Engineer: The target is a FeoA family protein. Where does the nanobody sit?

Analyst: Across several strands and a neighbouring helical patch. All structures and binding changes here are a computational model's predictions, not measurements.

Engineer: The target sequence is MTDSLRTCPLGVEIEICKVDLTLRNRFRLNELGFREHERMRVIQKAGFGGRVVAHGSERIALDGATAKRILVEVR

The starting nanobody, numbered sequentially rather than by an antibody scheme, is QVQLQESGGGLVQAGDSLRLSCTTSGSPLSRLVMGWFRQAPGEEREFGASIKTDGSTDYADSVKGRFTISRDNAKNTVYLQMNSLKAEDTAVYYCAAAEYDPDGGFYNFRYWGQGTQVTVSS

In its CDR3, Asp101 forms a salt bridge with target Arg28, and Phe106 packs against target Asn25, Arg28, Leu29, Leu32 and Leu62. Does Asp101Glu with Phe106Met favour or disfavour binding?

Analyst: The pair is predicted to disfavour it. The bridge goes, Met106 holds only target Leu29 and Leu32, and binder Gly105 loses its hydrogen bond to target Thr66. Methionine may fill the patch poorly, though neither mutation is isolated here.

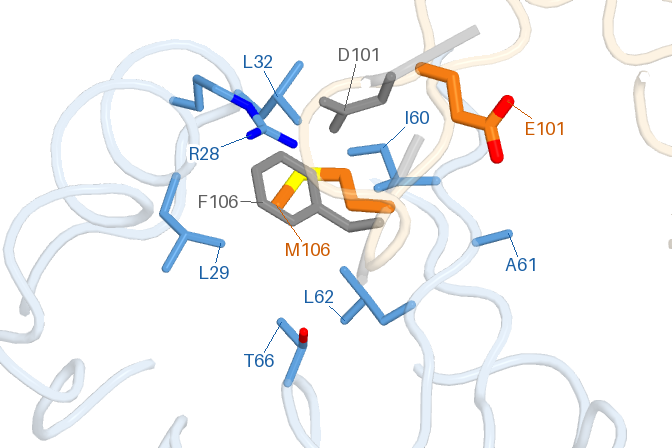
Phe106Met and Asp101Glu near target Arg28, Leu29 and Leu32, with old side chains gray, new ones orange and target residues blue. Each close-up shows one of several predicted models, with close polar atoms joined by dashes; the text counts only contacts that most of the models share.

Engineer: Asn108 rests on target Leu32 and Ile60. Does Asn108Tyr damage binding?

Analyst: It does; predicted binding suffers. Tyr108 keeps only Leu32, and the pose shifts, trading framework contacts with target Arg59 and Val52 for others around target Ala46 to Phe48. The ring is probably too bulky.

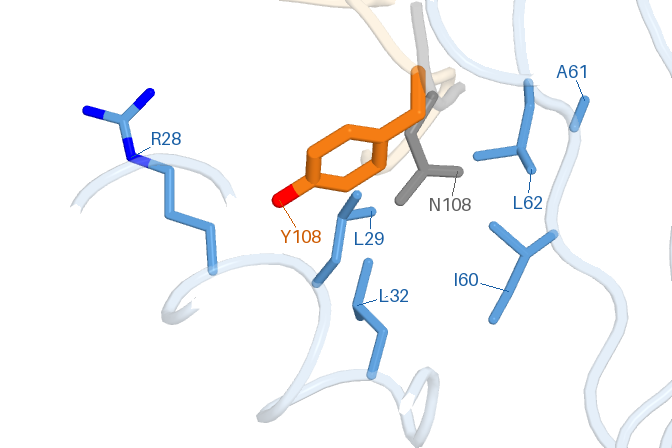
Asn108Tyr near target Leu32 and Ile60, with the old binder laid onto the new pose.

Engineer: CDR2's Asp58 touches target Ala46 and hydrogen-bonds to target Gly47's backbone, while Phe109 pairs backbones with target Arg59. Would Asp58Thr with Phe109Tyr bind weaker or stronger?

Analyst: Probably neither; the predictions are roughly equal. Thr58 keeps Ala46 but loses the hydrogen bond, while Tyr109 adds packing on Arg59. The effects may cancel.

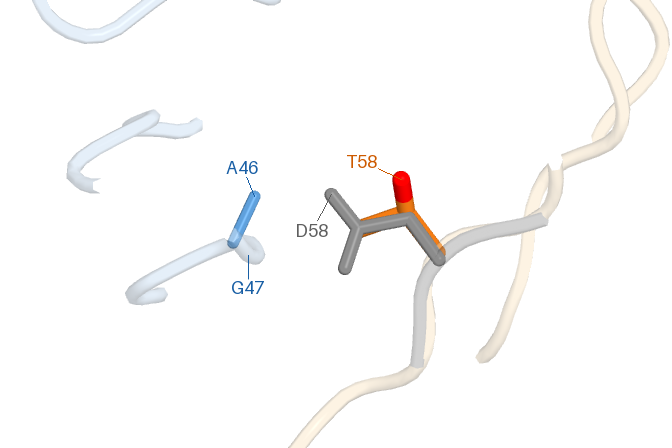
Asp58Thr beside target Ala46 and Gly47.

Engineer: Asp103 forms a salt bridge with target Arg24, and Asn108 lies against target Leu32 and Ile60. Could Asp103Ser with Asn108Glu tighten the hold?

Analyst: Yes, a tighter hold is predicted, and this mutant becomes the incumbent. Ser103 only grazes the target's helix, and Glu108 keeps the packing but sits near like-charged target Glu58. Binder Tyr59 replaces binder Phe47 in hydrogen-bonding to target Gln44, and the Thr66 bond goes. These contacts don't explain the gain.

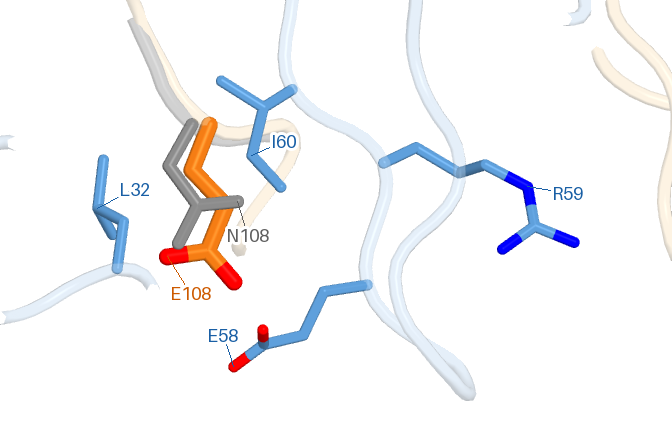
Asn108Glu among target Leu32, Glu58 and Ile60.

Engineer: Gly105 and Tyr107 pair backbones with target Asp63 and Ala61 respectively, and Tyr107 also leans on Ala61. Does Gly105Tyr with Tyr107Asn favour or disfavour binding?

Analyst: It strongly disfavours predicted binding, and no reliable pose emerges. The loop may need glycine's flexibility, tyrosine's packing, or both.

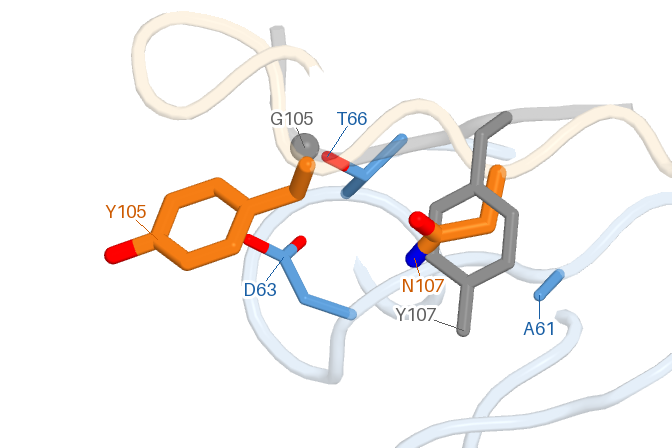
Gly105Tyr and Tyr107Asn near target Ala61 and Asp63, with the mutant laid onto the earlier pose.

Engineer: Phe106 fills the target's leucine-rich patch, and Phe109 now both packs on and pairs with target Arg59. Does Phe106Gln with Phe109Tyr damage binding?

Analyst: It does; predicted binding suffers badly, and the binder cannot be placed with confidence. A polar amide among leucines is the likelier cause, though this pair cannot establish that.

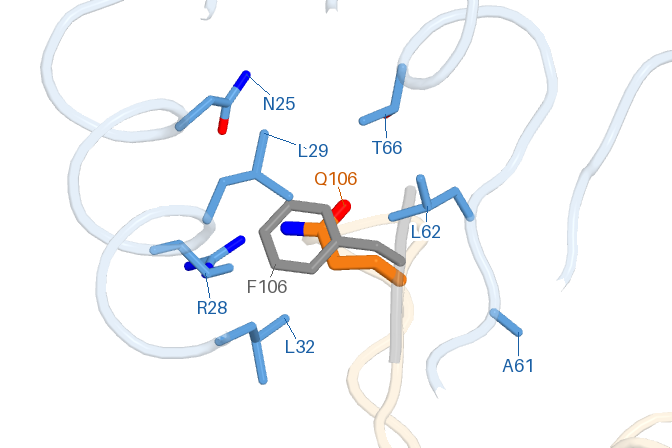
Phe106Gln near target Leu29, Leu32 and Leu62.

Engineer: Would Phe106His alone, in that same patch, bind weaker than the incumbent or stronger?

Analyst: Much weaker, by the prediction. His106 keeps target Arg28, Leu29 and Leu62 but loses Asn25 and Leu32. A smaller, more polar ring presumably covers this greasy surface poorly.

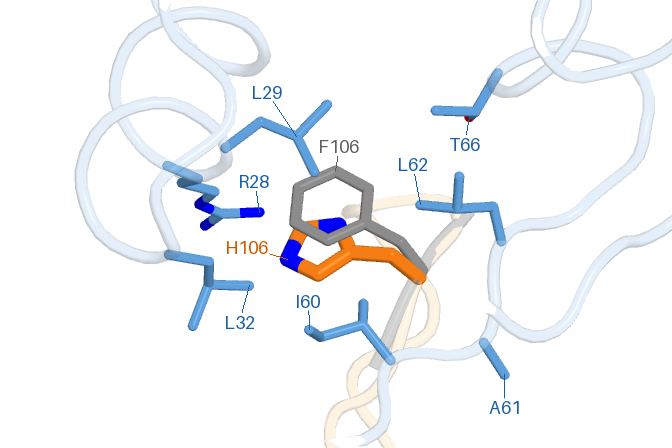
Phe106His near target Arg28, Leu29 and Leu62.

Engineer: Asp101 pairs with target Arg28. Could Asp101Glu alone tighten the hold?

Analyst: No, the modelled hold stays similar. Glu101 keeps the salt bridge, so either acid seems to serve. That points toward Phe106Met for the earlier loss.

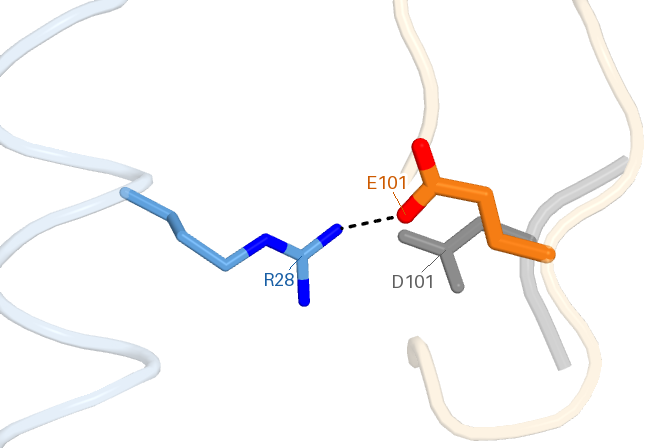
Asp101Glu beside target Arg28.

Engineer: Asp58 contacts target Ala46 and Gly47, and Phe106 the target's leucines. Does Asp58Tyr with Phe106Leu favour or disfavour binding?

Analyst: It heavily disfavours predicted binding, leaving the pose uncertain. Tyrosine could crowd the strand, or leucine could underfill the patch.

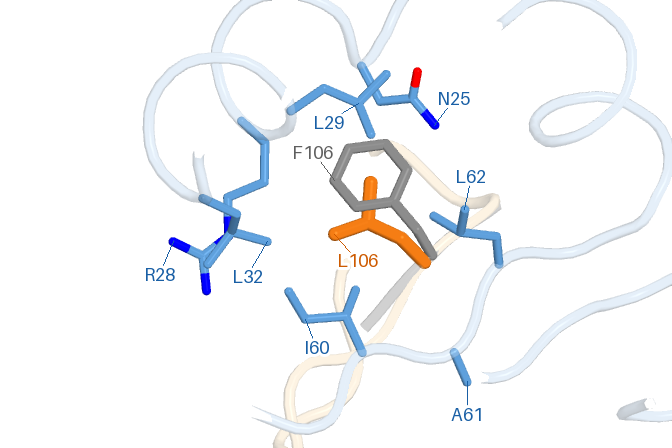
Phe106Leu near target Leu29, Leu32 and Leu62.

Engineer: Phe109 lies along target Arg59, backbone to backbone. Does Phe109Tyr alone damage binding?

Analyst: It doesn't; predicted binding improves, making this the incumbent. The contacts are unchanged, so the reason is unclear, though a hydroxyl-bearing ring may suit arginine's polar surroundings. This also implicates Gln106 in the earlier pairing with Tyr109.

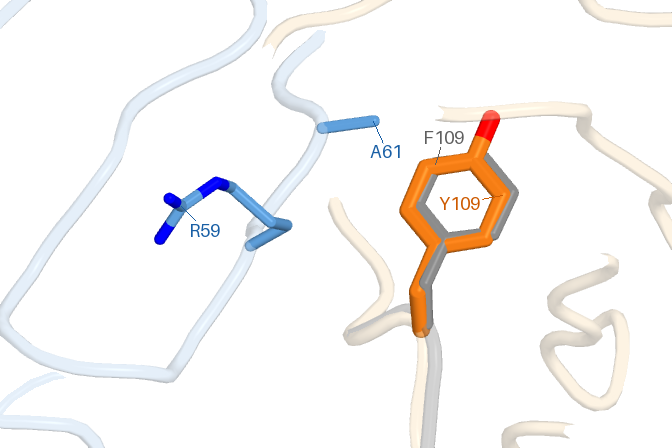
Phe109Tyr beside target Arg59 and Ala61.

Engineer: Asp101 still bridges to target Arg28. Would Asp101Glu bind weaker or stronger on this incumbent?

Analyst: Probably neither; predicted binding is about equal. This time Glu101 makes no lasting contact, suggesting that the bridge contributes little.

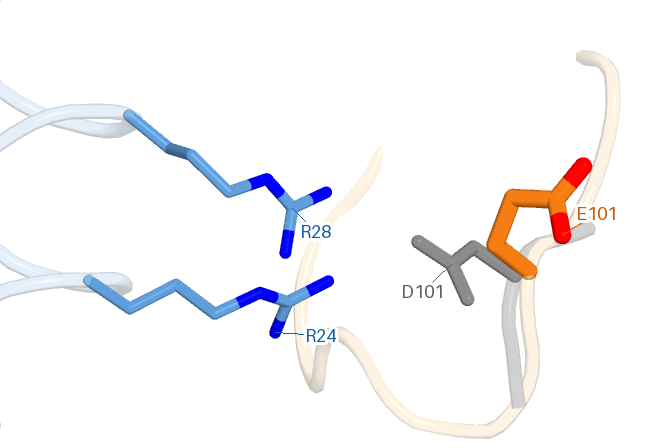
Asp101Glu near target Arg24 and Arg28.

Engineer: Tyr107 packs on target Ala61 and bonds to its backbone. Could Tyr107Glu tighten the hold?

Analyst: No, a far looser hold is predicted, without a trustworthy pose. Glutamate could in principle make the same backbone bond, so the ring probably matters, as the mutant containing Asn107 hinted.

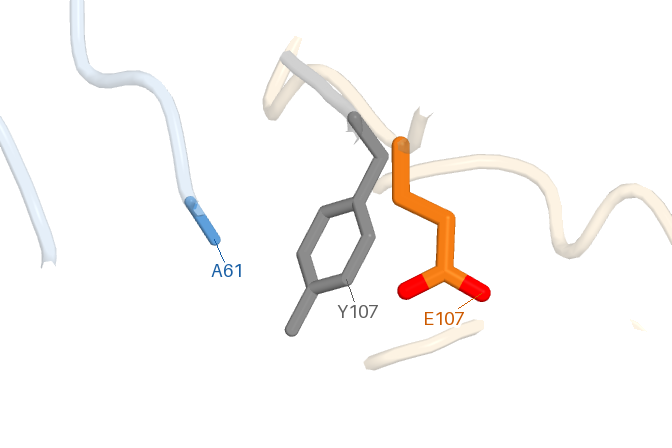
Tyr107Glu beside target Ala61, with the mutant laid onto the earlier pose.

Engineer: The binder's own Leu29, in CDR1, has no stable target contact. Does Leu29Ile favour or disfavour binding?

Analyst: Neither, in the prediction. Ile29 also stays off the interface, which likely explains the indifference.

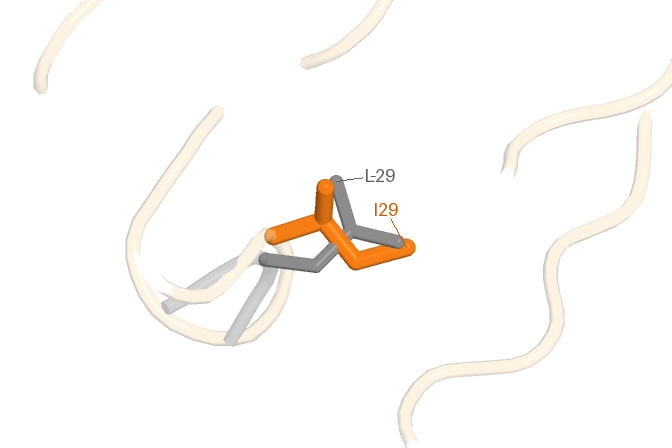
Binder Leu29Ile, with no target residue close enough to draw.

Engineer: Phe106 still touches target Asn25, Arg28 and the leucines. Does Phe106Leu alone damage binding?

Analyst: It does; predicted binding falls sharply. Yet Leu106 reaches the same residues, and binder Gly104 gains a hydrogen bond to Asn25. Hydrophobicity alone seems insufficient: a broad, flat ring probably packs more closely.

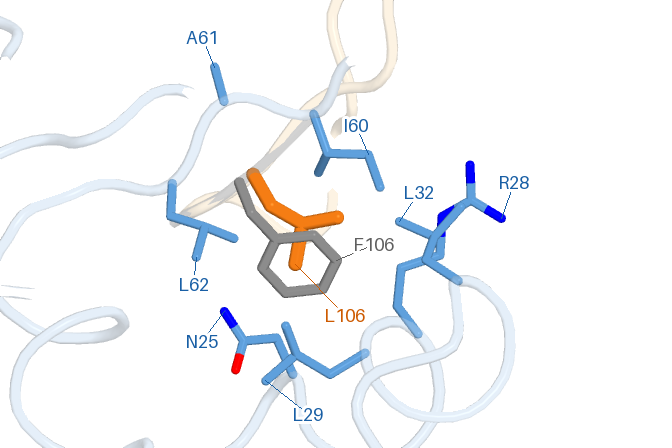
Phe106Leu among target Asn25, Arg28, Leu29, Leu32 and Leu62.

Engineer: Binder Tyr59, in CDR2, hydrogen-bonds through its backbone to target Gln44. Would Tyr59Phe bind weaker or stronger?

Analyst: Roughly equally, the model suggests. The bond survives, as it needs no side-chain hydroxyl.

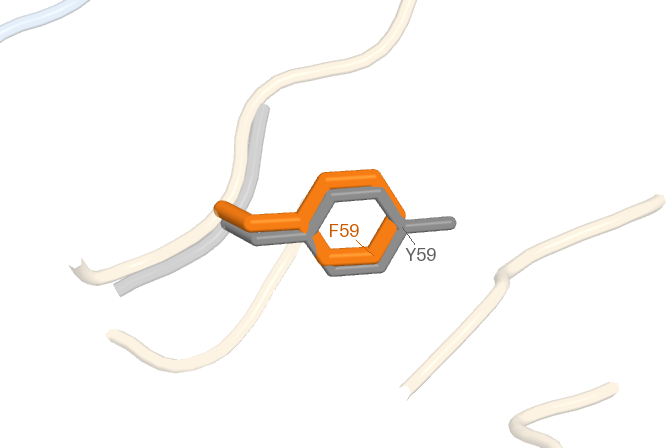
Tyr59Phe, with no target residue close enough to draw.

Engineer: Ser103 just brushes target Arg24. Could reverting it with Ser103Asp tighten the hold?

Analyst: No, the predicted hold stays similar, although the salt bridge returns. Shedding water may cost what the charge pair earns. This hints that Glu108 drove the earlier gain, though it is never tried alone.

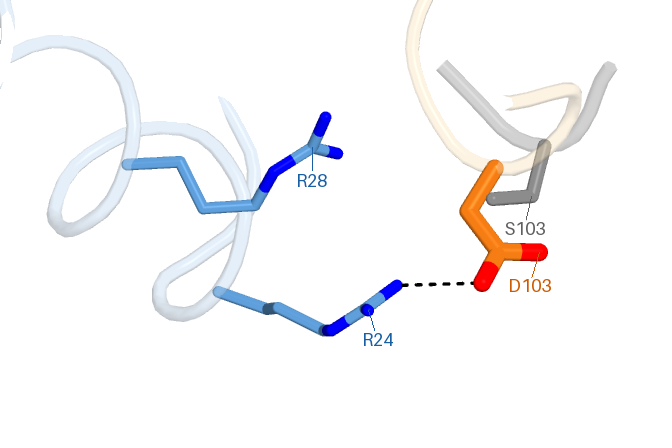
Ser103Asp near target Arg24 and Arg28.

Engineer: Tyr100, in CDR3, makes no persistent target contact. Does Tyr100Pro favour or disfavour binding?

Analyst: It favours predicted binding, and becomes the incumbent. Pro100 has no steady contact either, so contacts offer no explanation. Proline may stiffen the loop in its bound shape.

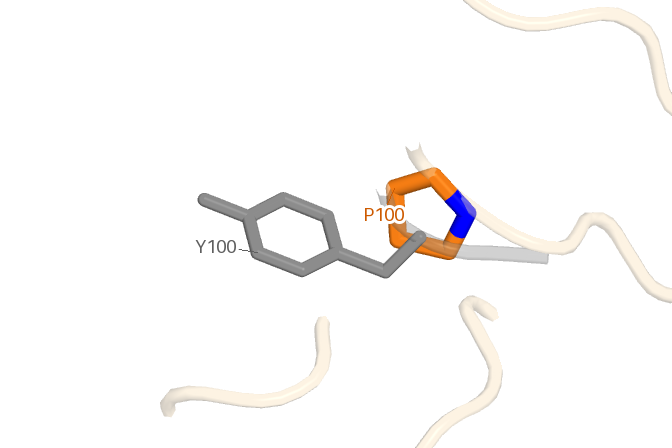
Tyr100Pro, with no target residue close enough to draw.

Engineer: Which design comes out best overall?

Analyst: The one carrying Tyr100Pro, Asp103Ser, Asn108Glu and Phe109Tyr, predicted to bind far better than the start, with a confidently modelled interface: QVQLQESGGGLVQAGDSLRLSCTTSGSPLSRLVMGWFRQAPGEEREFGASIKTDGSTDYADSVKGRFTISRDNAKNTVYLQMNSLKAEDTAVYYCAAAEPDPSGGFYEYRYWGQGTQVTVSS

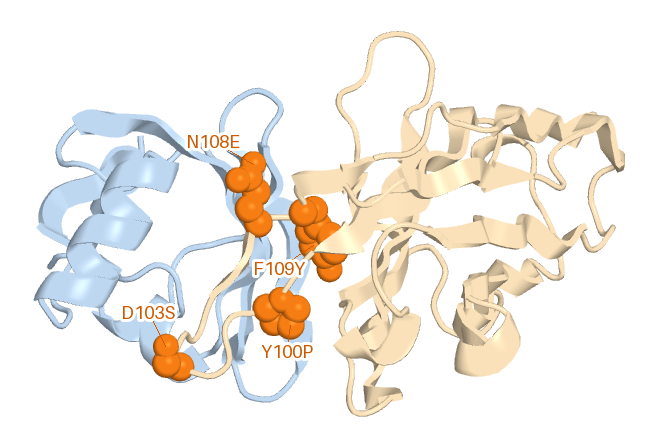
The final complex, with the target pale blue, the binder pale orange and side chains that differ from the start as orange spheres.

Engineer: So what does this target want from a binder?

Analyst: The predictions favour a CDR3 whose backbone at 105, 107 and 109 pairs with target Asp63, Ala61 and Arg59. They favour phenylalanine at 106 against the target's leucines, tyrosine at 107 and 109, and proline at 100. Glu108 and Gly105 are worth keeping, on less direct evidence. Binder Phe37, Phe47 and Trp112 add framework packing, and binder Glu44 and Glu46 pair with target Arg41, though none of these is varied.

The salt bridges from 101 and 103 look optional. The predictions argue against smaller, non-aromatic or polar replacements at 106, losing the ring at 107, and a bulky ring at 108.